Biochemist: The target is a papain fold toxin domain-containing protein from Pseudomonadota, possibly just one domain of it: MANSISNVRALAFSVTRKFGLNKCYECAIELRQVLSAAGKKGCILRLKTKGGRGYIVMKDSRFKLPFPTQGDEAIANTGQHFGVYVDGFVFDNVHREGIARGGWLDTFDCDVHSFELTEQDPF

The starting binder is an antibody Fv: VH: EVQLVESGGGLVQPGGSLRLSCAASGFTLSDYIMHWVRQAPGKGLEWVASIYALVGDTSYADSVKGRFTISADTSKNTAYLQMNSLRAEDTAVYYCARLLSERESGYGDYFDYWGQGTLVTVSS VL: DIQMTQSPSSLSASVGDRVTITCRASQSIYSGLAWYQQKPGKAPKLLIYSASTLQSGVPSRFSGSRSGTDFTLTISSLQPEDFATYYCQQGSSYPLTFGQGTKVEIK

Here is the predicted structure of the unmutated complex.
Amino acid sequence: MANSISNVRALAFSVTRKFGLNKCYECAIELRQVLSAAGKKGCILRLKTKGGRGYIVMKDSRFKLPFPTQGDEAIANTGQHFGVYVDGFVFDNVHREGIARGGWLDTFDCDVHSFELTEQDPF
Amino acid sequence: EVQLVESGGGLVQPGGSLRLSCAASGFTLSDYIMHWVRQAPGKGLEWVASIYALVGDTSYADSVKGRFTISADTSKNTAYLQMNSLRAEDTAVYYCARLLSERESGYGDYFDYWGQGTLVTVSS
Amino acid sequence: DIQMTQSPSSLSASVGDRVTITCRASQSIYSGLAWYQQKPGKAPKLLIYSASTLQSGVPSRFSGSRSGTDFTLTISSLQPEDFATYYCQQGSSYPLTFGQGTKVEIK
């Protein structure tokens, strides 16, 4: 049996590194396909703002954002963001080598400071 | 200590083929994503192809897709670029480059080490 | 594809000058930008990645900053070894793309 998290992380990174900011859903769909073909089990996580203007930003200590008015500081402008949960980690186009699930939600913010998290599309 | 050495460049006619090599030392090639980046004489830099040998992933610029093949031999710690159906616009210095693997943000792909390059001239 | 537009295409400066080079991305790349230095006949050398993080071994007179899709490389006090061509590169989306370069020449 291969080293499970190191192999998952490397395989996921081969996908996530290719998708820019506007492609979080496409990233999740390709991740699901690639990881499922490699025999991994997981699901897609959907993060949705509970109202507001629909801009999602990263909480980055090196980059203090006022909430953006133009979208170019946001990682999503549809009020939604997607990642793939596998083996305790979430992978997406901004956590390209994965983050522990317990911390994933906490890396994001929006103007209403509140999100709905949904698990969907299991594999 | 990290070193990349390209070889295999030269003069070739349009429609011809060449195979470039990038011999790596000071690190295990399959642990990193390796790239080819080219620079036409007097011009800027253009990304060409990438390989992640650990998982078998490759990517190509549209300008070379279907004509160039990137590969790696992990036992020789060497990456390759097979260039077929060469055109005059492929004339360039070809650099092998290593993707920076350590990032605090986890965002973005950059090249921390480069070889000295090998010149490919496609001319009648 | 994401186009990177550098300015100026060239500049002349004296040792000790403050030099500023800018790069604009055609769409949002967040902090996904690197700066490289290239001297004639040599490979590029990474100076800054993630917009503002200085690569190990690079002098502190080099700095980078971001405002939206506008990125700036600053050399606070130009040294003789800094005369070179500088390139920005976006690392956010494939294909990876470079600015056209800025040649810094001795006045």

Where does it sit?

Structural biologist: Against a helical stretch from Ala10 to Lys18, the following loop, and patches around Glu73 and Arg96. All structures and binding outcomes here are computed, not measured. Heavy- and light-chain residues carry H: and L:, numbered sequentially along each chain; unprefixed residues are the target's. Each trial is compared with the parent sequence, the best design so far.

Biochemist: Should H:S50W with H:Y52F be considered a predicted gain-of-binding variant?

Structural biologist: No, it loses a great deal of predicted binding. In CDR-H2, H:Ser50 hydrogen-bonds to Arg17, and H:Tyr52 rests against Ala10 and Ser14. The variant has no reliable pose. Tryptophan may crowd Arg17, but phenylalanine also removes a hydroxyl, so neither mutation can be blamed alone.

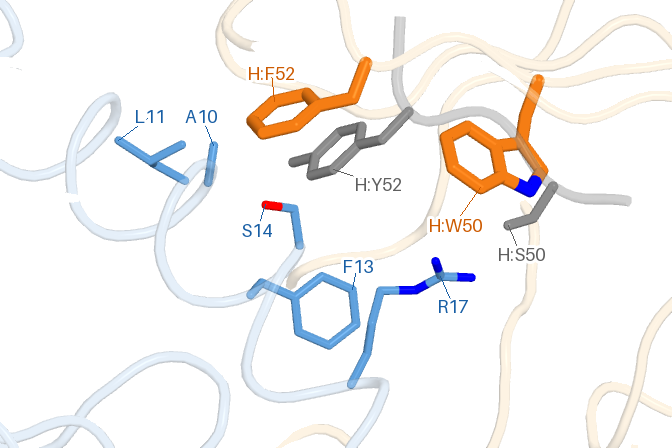
H:S50W and H:Y52F near Ala10, Phe13, Ser14 and Arg17, with old side chains gray, new ones orange and target residues blue. Throughout, dashed lines are the polar contacts of just the one model drawn; some don't hold up in repeat predictions, and the text doesn't count them.

Biochemist: Does H:G108S represent an improvement in modelled binding?

Structural biologist: No, a large regression. H:Gly108, in CDR-H3, only grazes Arg96, and with serine the complex cannot be placed confidently. That faint contact explains little; perhaps the loop needs glycine's backbone freedom.

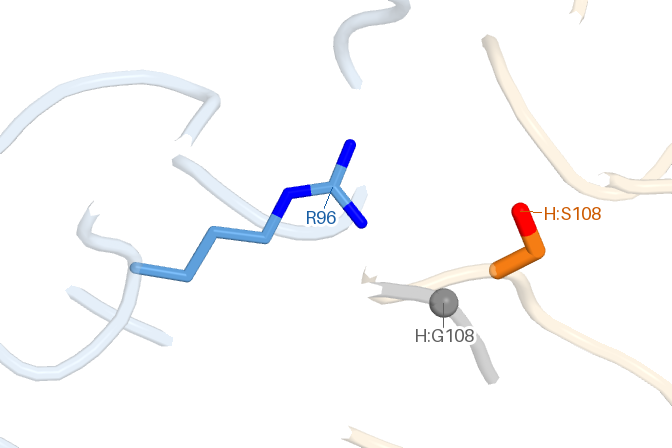
H:G108S beside Arg96.

Biochemist: Does L:Y94G retain less predicted affinity than the parent sequence?

Structural biologist: Yes, much less. L:Tyr94, in CDR-L3, hydrogen-bonds to Arg17 and lies against both Arg17 and Lys18. The glycine variant finds no convincing pose, probably because it has no side chain to engage that basic pair.

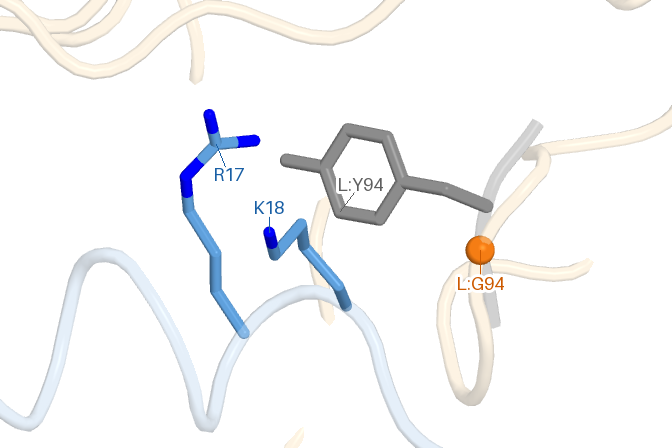
L:Y94G beside Arg17 and Lys18.

Biochemist: How does predicted binding shift, if at all, with L:S92L?

Structural biologist: It shifts sharply downward. L:Ser92, also in CDR-L3, hydrogen-bonds to Arg96 through its backbone, and the variant yields no dependable pose. Leucine has the same backbone groups, so that contact doesn't explain the loss. The larger side chain may be hard to accommodate in this parent sequence.

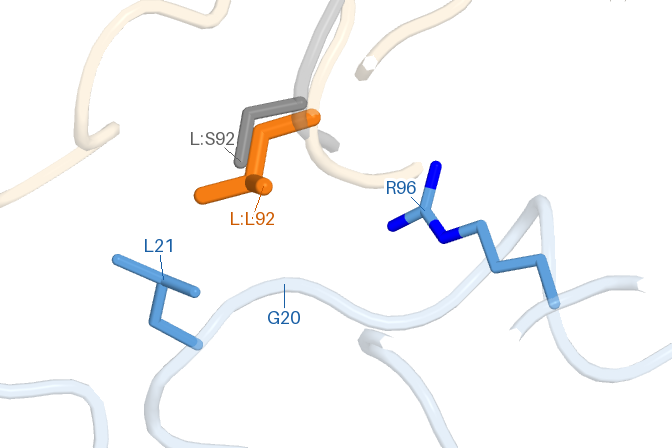
L:S92L near Gly20, Leu21 and Arg96.

Biochemist: Does L:S93V count as a gain in predicted binding?

Structural biologist: No, it loses heavily. L:Ser93 only brushes Lys18 and Gly20, yet valine leaves the pose uncertain. The contacts give no clear reason, though a nonpolar side chain that branches close to the backbone may suit this spot poorly.

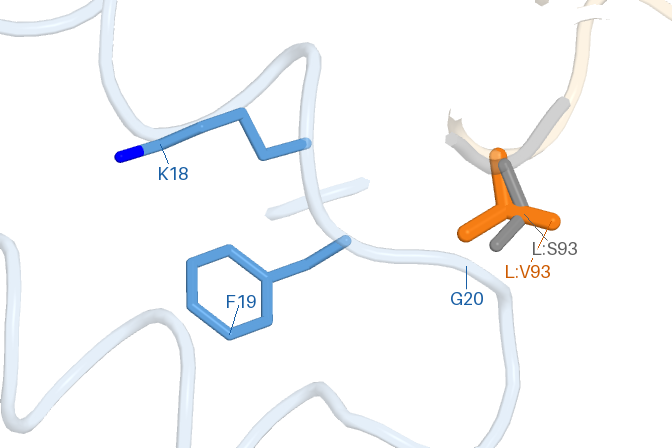
L:S93V near Lys18, Phe19 and Gly20.

Biochemist: Is H:R103S with H:E104S predicted to be an improvement?

Structural biologist: No, binding is neither better nor worse. In CDR-H3, H:Arg103 skims Arg96 and Glu97, while its serine replacement skims Arg62. Position 104 has no lasting target contact either way. Elsewhere, L:Tyr30 picks up Ile75, and L:Gly68 loses its backbone hydrogen bond to Glu73. The two charged side chains seem dispensable as a pair here, and the parent sequence stays.

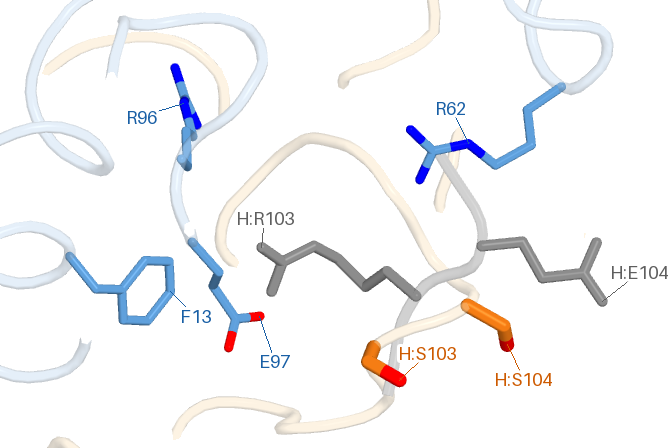
H:R103S and H:E104S with Arg62, Arg96 and Glu97.

Biochemist: Is H:D109W expected to keep less affinity than the parent sequence?

Structural biologist: Yes, far less. H:Asp109, in CDR-H3, lies against Arg17 and forms a salt bridge with it. With tryptophan, no trustworthy pose emerges. Replacing a compact carboxylate with a bulky neutral ring plausibly both removes a charge partner and crowds the arginine.

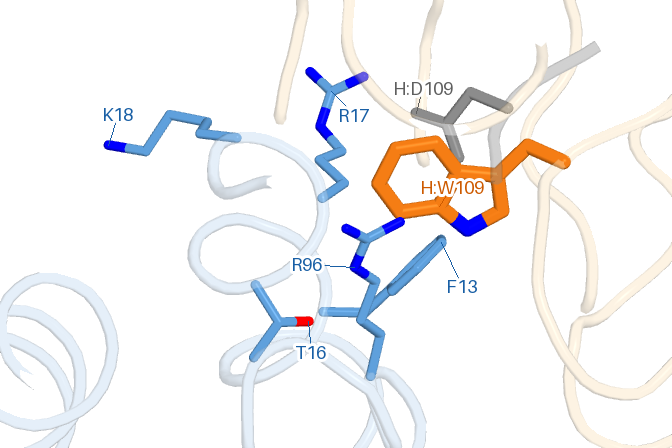
H:D109W near Phe13, Arg17 and Arg96.

Biochemist: Which way, if any, does L:Y30L move predicted binding?

Structural biologist: Upward. In CDR-L1, L:Tyr30 contacts Leu21 and Met58, whereas leucine contacts Leu21 and Glu73. The backbone bond from L:Gly68 to Glu73 is lost, evidently an affordable change. A smaller aliphatic side chain may fit better between Leu21 and the nonpolar stem of Glu73. This mutation joins the parent sequence.

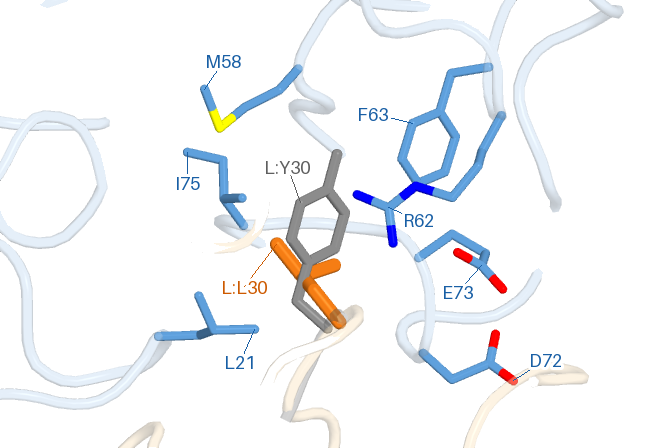
L:Y30L among Leu21, Met58 and Glu73.

Biochemist: Should H:Y107L with L:Y94E be considered a gain in modelled binding?

Structural biologist: Yes, it gains binding. H:Tyr107, in CDR-H3, sits against Leu21 and Arg96 in the current parent sequence; leucine instead meets Val94, a natural hydrophobic partner. L:Glu94 replaces tyrosine's hydrogen bond to Arg17 with a salt bridge, still leans on Lys18, and adds a backbone-to-backbone hydrogen bond with it. An acid suits that basic pair and, unlike glycine, keeps it engaged. The trial cannot divide the credit, and both mutations are carried forward.

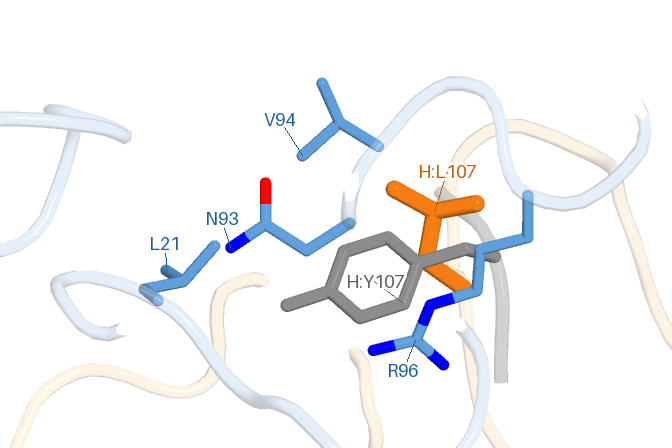
H:Y107L near Leu21, Val94 and Arg96.

Biochemist: Does L:S28D with L:S92V improve predicted binding?

Structural biologist: No, it is a severe regression. L:Ser28, in CDR-L1, touches Asp72 and hydrogen-bonds to its backbone, while L:Ser92 has its backbone bond to Arg96. The variant has no well-defined pose. Aspartate might be repelled by Asp72 and Glu73, or valine might disturb CDR-L3; the trial doesn't separate them.

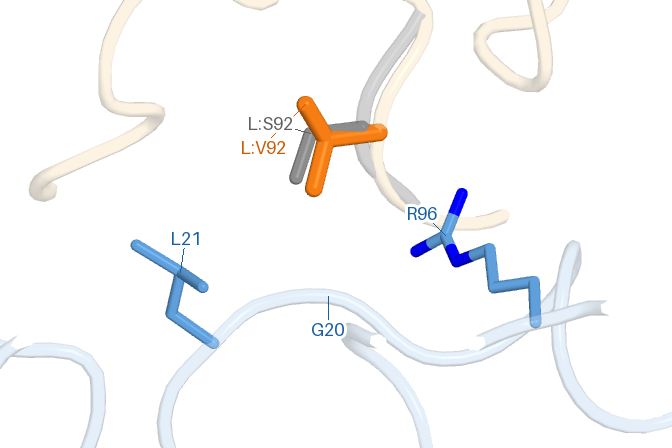
L:S92V, overlaid on the earlier design's pose, near Gly20, Leu21 and Arg96.

Biochemist: Does L:S92Y retain less computed affinity than the parent sequence?

Structural biologist: Yes, much less. Where serine's backbone bonds to Arg96, tyrosine gives no credible arrangement of the complex. The ring may be too large for this spot, but that is only an inference.

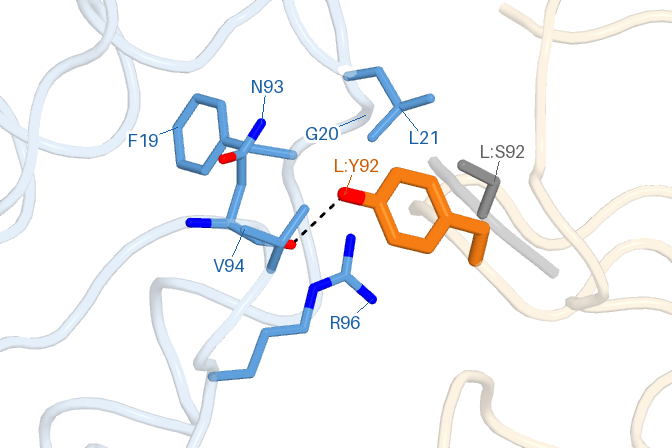
L:S92Y near Gly20, Leu21, Val94 and Arg96.

Biochemist: Can you tell me how predicted binding shifts with H:V55N?

Structural biologist: Steeply downward. H:Val55, in CDR-H2, covers Ala10 and Leu11. Asparagine gives up that packing for a hydrogen bond to Ser14, and H:Ser59 loses its bond to Lys18. The new polar contact seems a poor exchange for covering a hydrophobic patch on the helix.

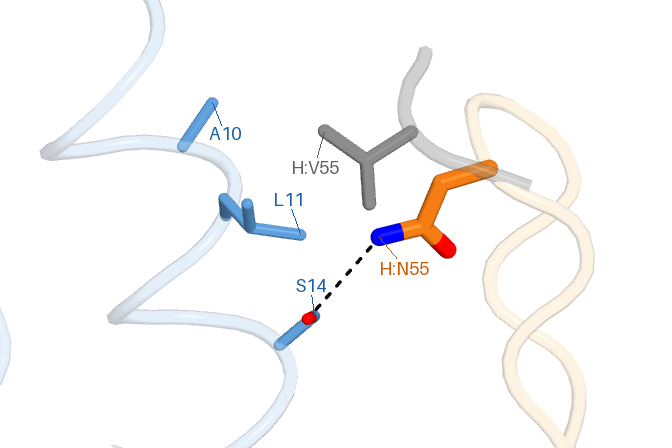
H:V55N near Ala10, Leu11 and Ser14.

Biochemist: Is L:S93E a gain-of-binding variant in the predictions?

Structural biologist: Yes, it gains binding. In this parent sequence, L:Ser93 hydrogen-bonds to the backbone of Gly20. Glutamate keeps that bond, settles against Phe19, Gly20 and Lys23, and forms a salt bridge with Lys23. Its reach and charge probably supply what serine and valine cannot. The mutation is kept.

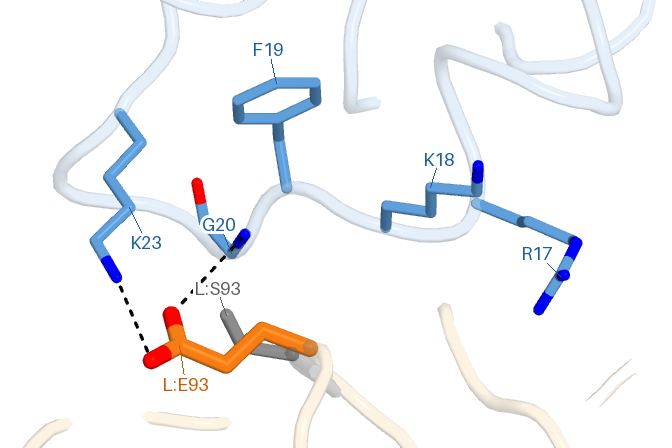
L:S93E near Phe19, Gly20 and Lys23.

Biochemist: Does L:S92L, made on this parent sequence, represent a predicted improvement?

Structural biologist: No, binding is about the same. Leucine preserves serine's backbone bond to Arg96 and adds contact with Gly20 and Leu21, while H:Leu107 gains contact with Arg96. The extra packing brings no clear benefit, so serine stays. Yet this same mutation was very costly earlier. Perhaps the intervening mutations make room for it or anchor the loop better.

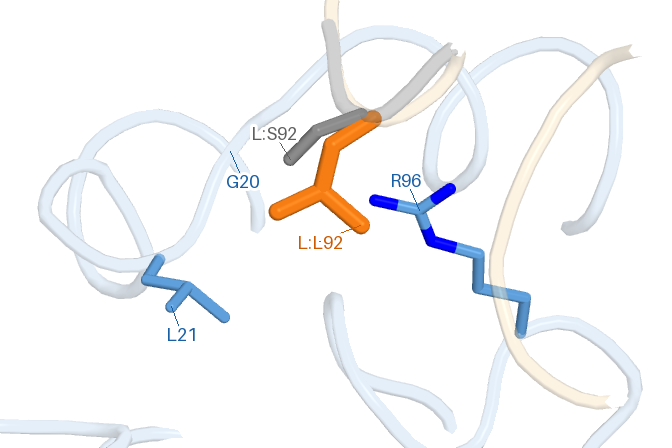
L:S92L with Gly20, Leu21 and Arg96.

Biochemist: Which design comes out best overall?

Structural biologist: The one carrying H:Y107L, L:Y30L, L:S93E and L:Y94E. It is predicted to bind far better than the start, with a confidently modelled interface: VH: EVQLVESGGGLVQPGGSLRLSCAASGFTLSDYIMHWVRQAPGKGLEWVASIYALVGDTSYADSVKGRFTISADTSKNTAYLQMNSLRAEDTAVYYCARLLSERESGLGDYFDYWGQGTLVTVSS VL: DIQMTQSPSSLSASVGDRVTITCRASQSILSGLAWYQQKPGKAPKLLIYSASTLQSGVPSRFSGSRSGTDFTLTISSLQPEDFATYYCQQGSEEPLTFGQGTKVEIK

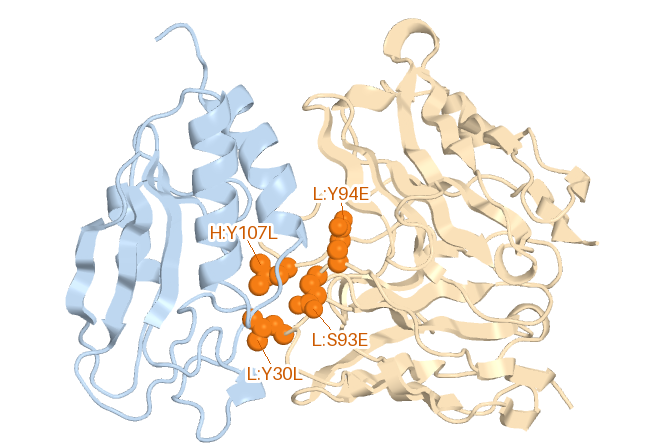
The whole final complex, with the target pale blue, the binder pale orange and side chains that differ from the start as orange spheres.

Biochemist: So what does this target want from a binder?

Structural biologist: The predictions favor acidic side chains facing its basic ones. H:Asp57, H:Asp109 and L:Glu94 converge on Arg17, H:Asp57 also pairs with Lys18, and L:Glu93 reaches Lys23. Small hydroxyl side chains add hydrogen bonds, from H:Ser50 to Arg17 and H:Ser59 to Lys18.

Around those charges, they favor moderately sized hydrophobic residues: H:Val55 on Ala10 and Leu11, L:Leu30 on Leu21, and H:Leu107 on Val94, though that leucine was tried only alongside L:Y94E. H:Ile33 on Phe13 and the salt bridge from L:Arg66 to Glu73 are present at both start and finish, but untested.

They disfavor bulk in place of H:Asp109, asparagine at H:55, valine at L:93, glycine at L:94 and serine in place of H:Gly108. The paired mutations at H:50 and H:52, and at L:28 and L:92, are also best avoided. At L:92, serine is the safest predicted choice: tyrosine fares badly, and leucine is tolerated in only one of the two backgrounds tried.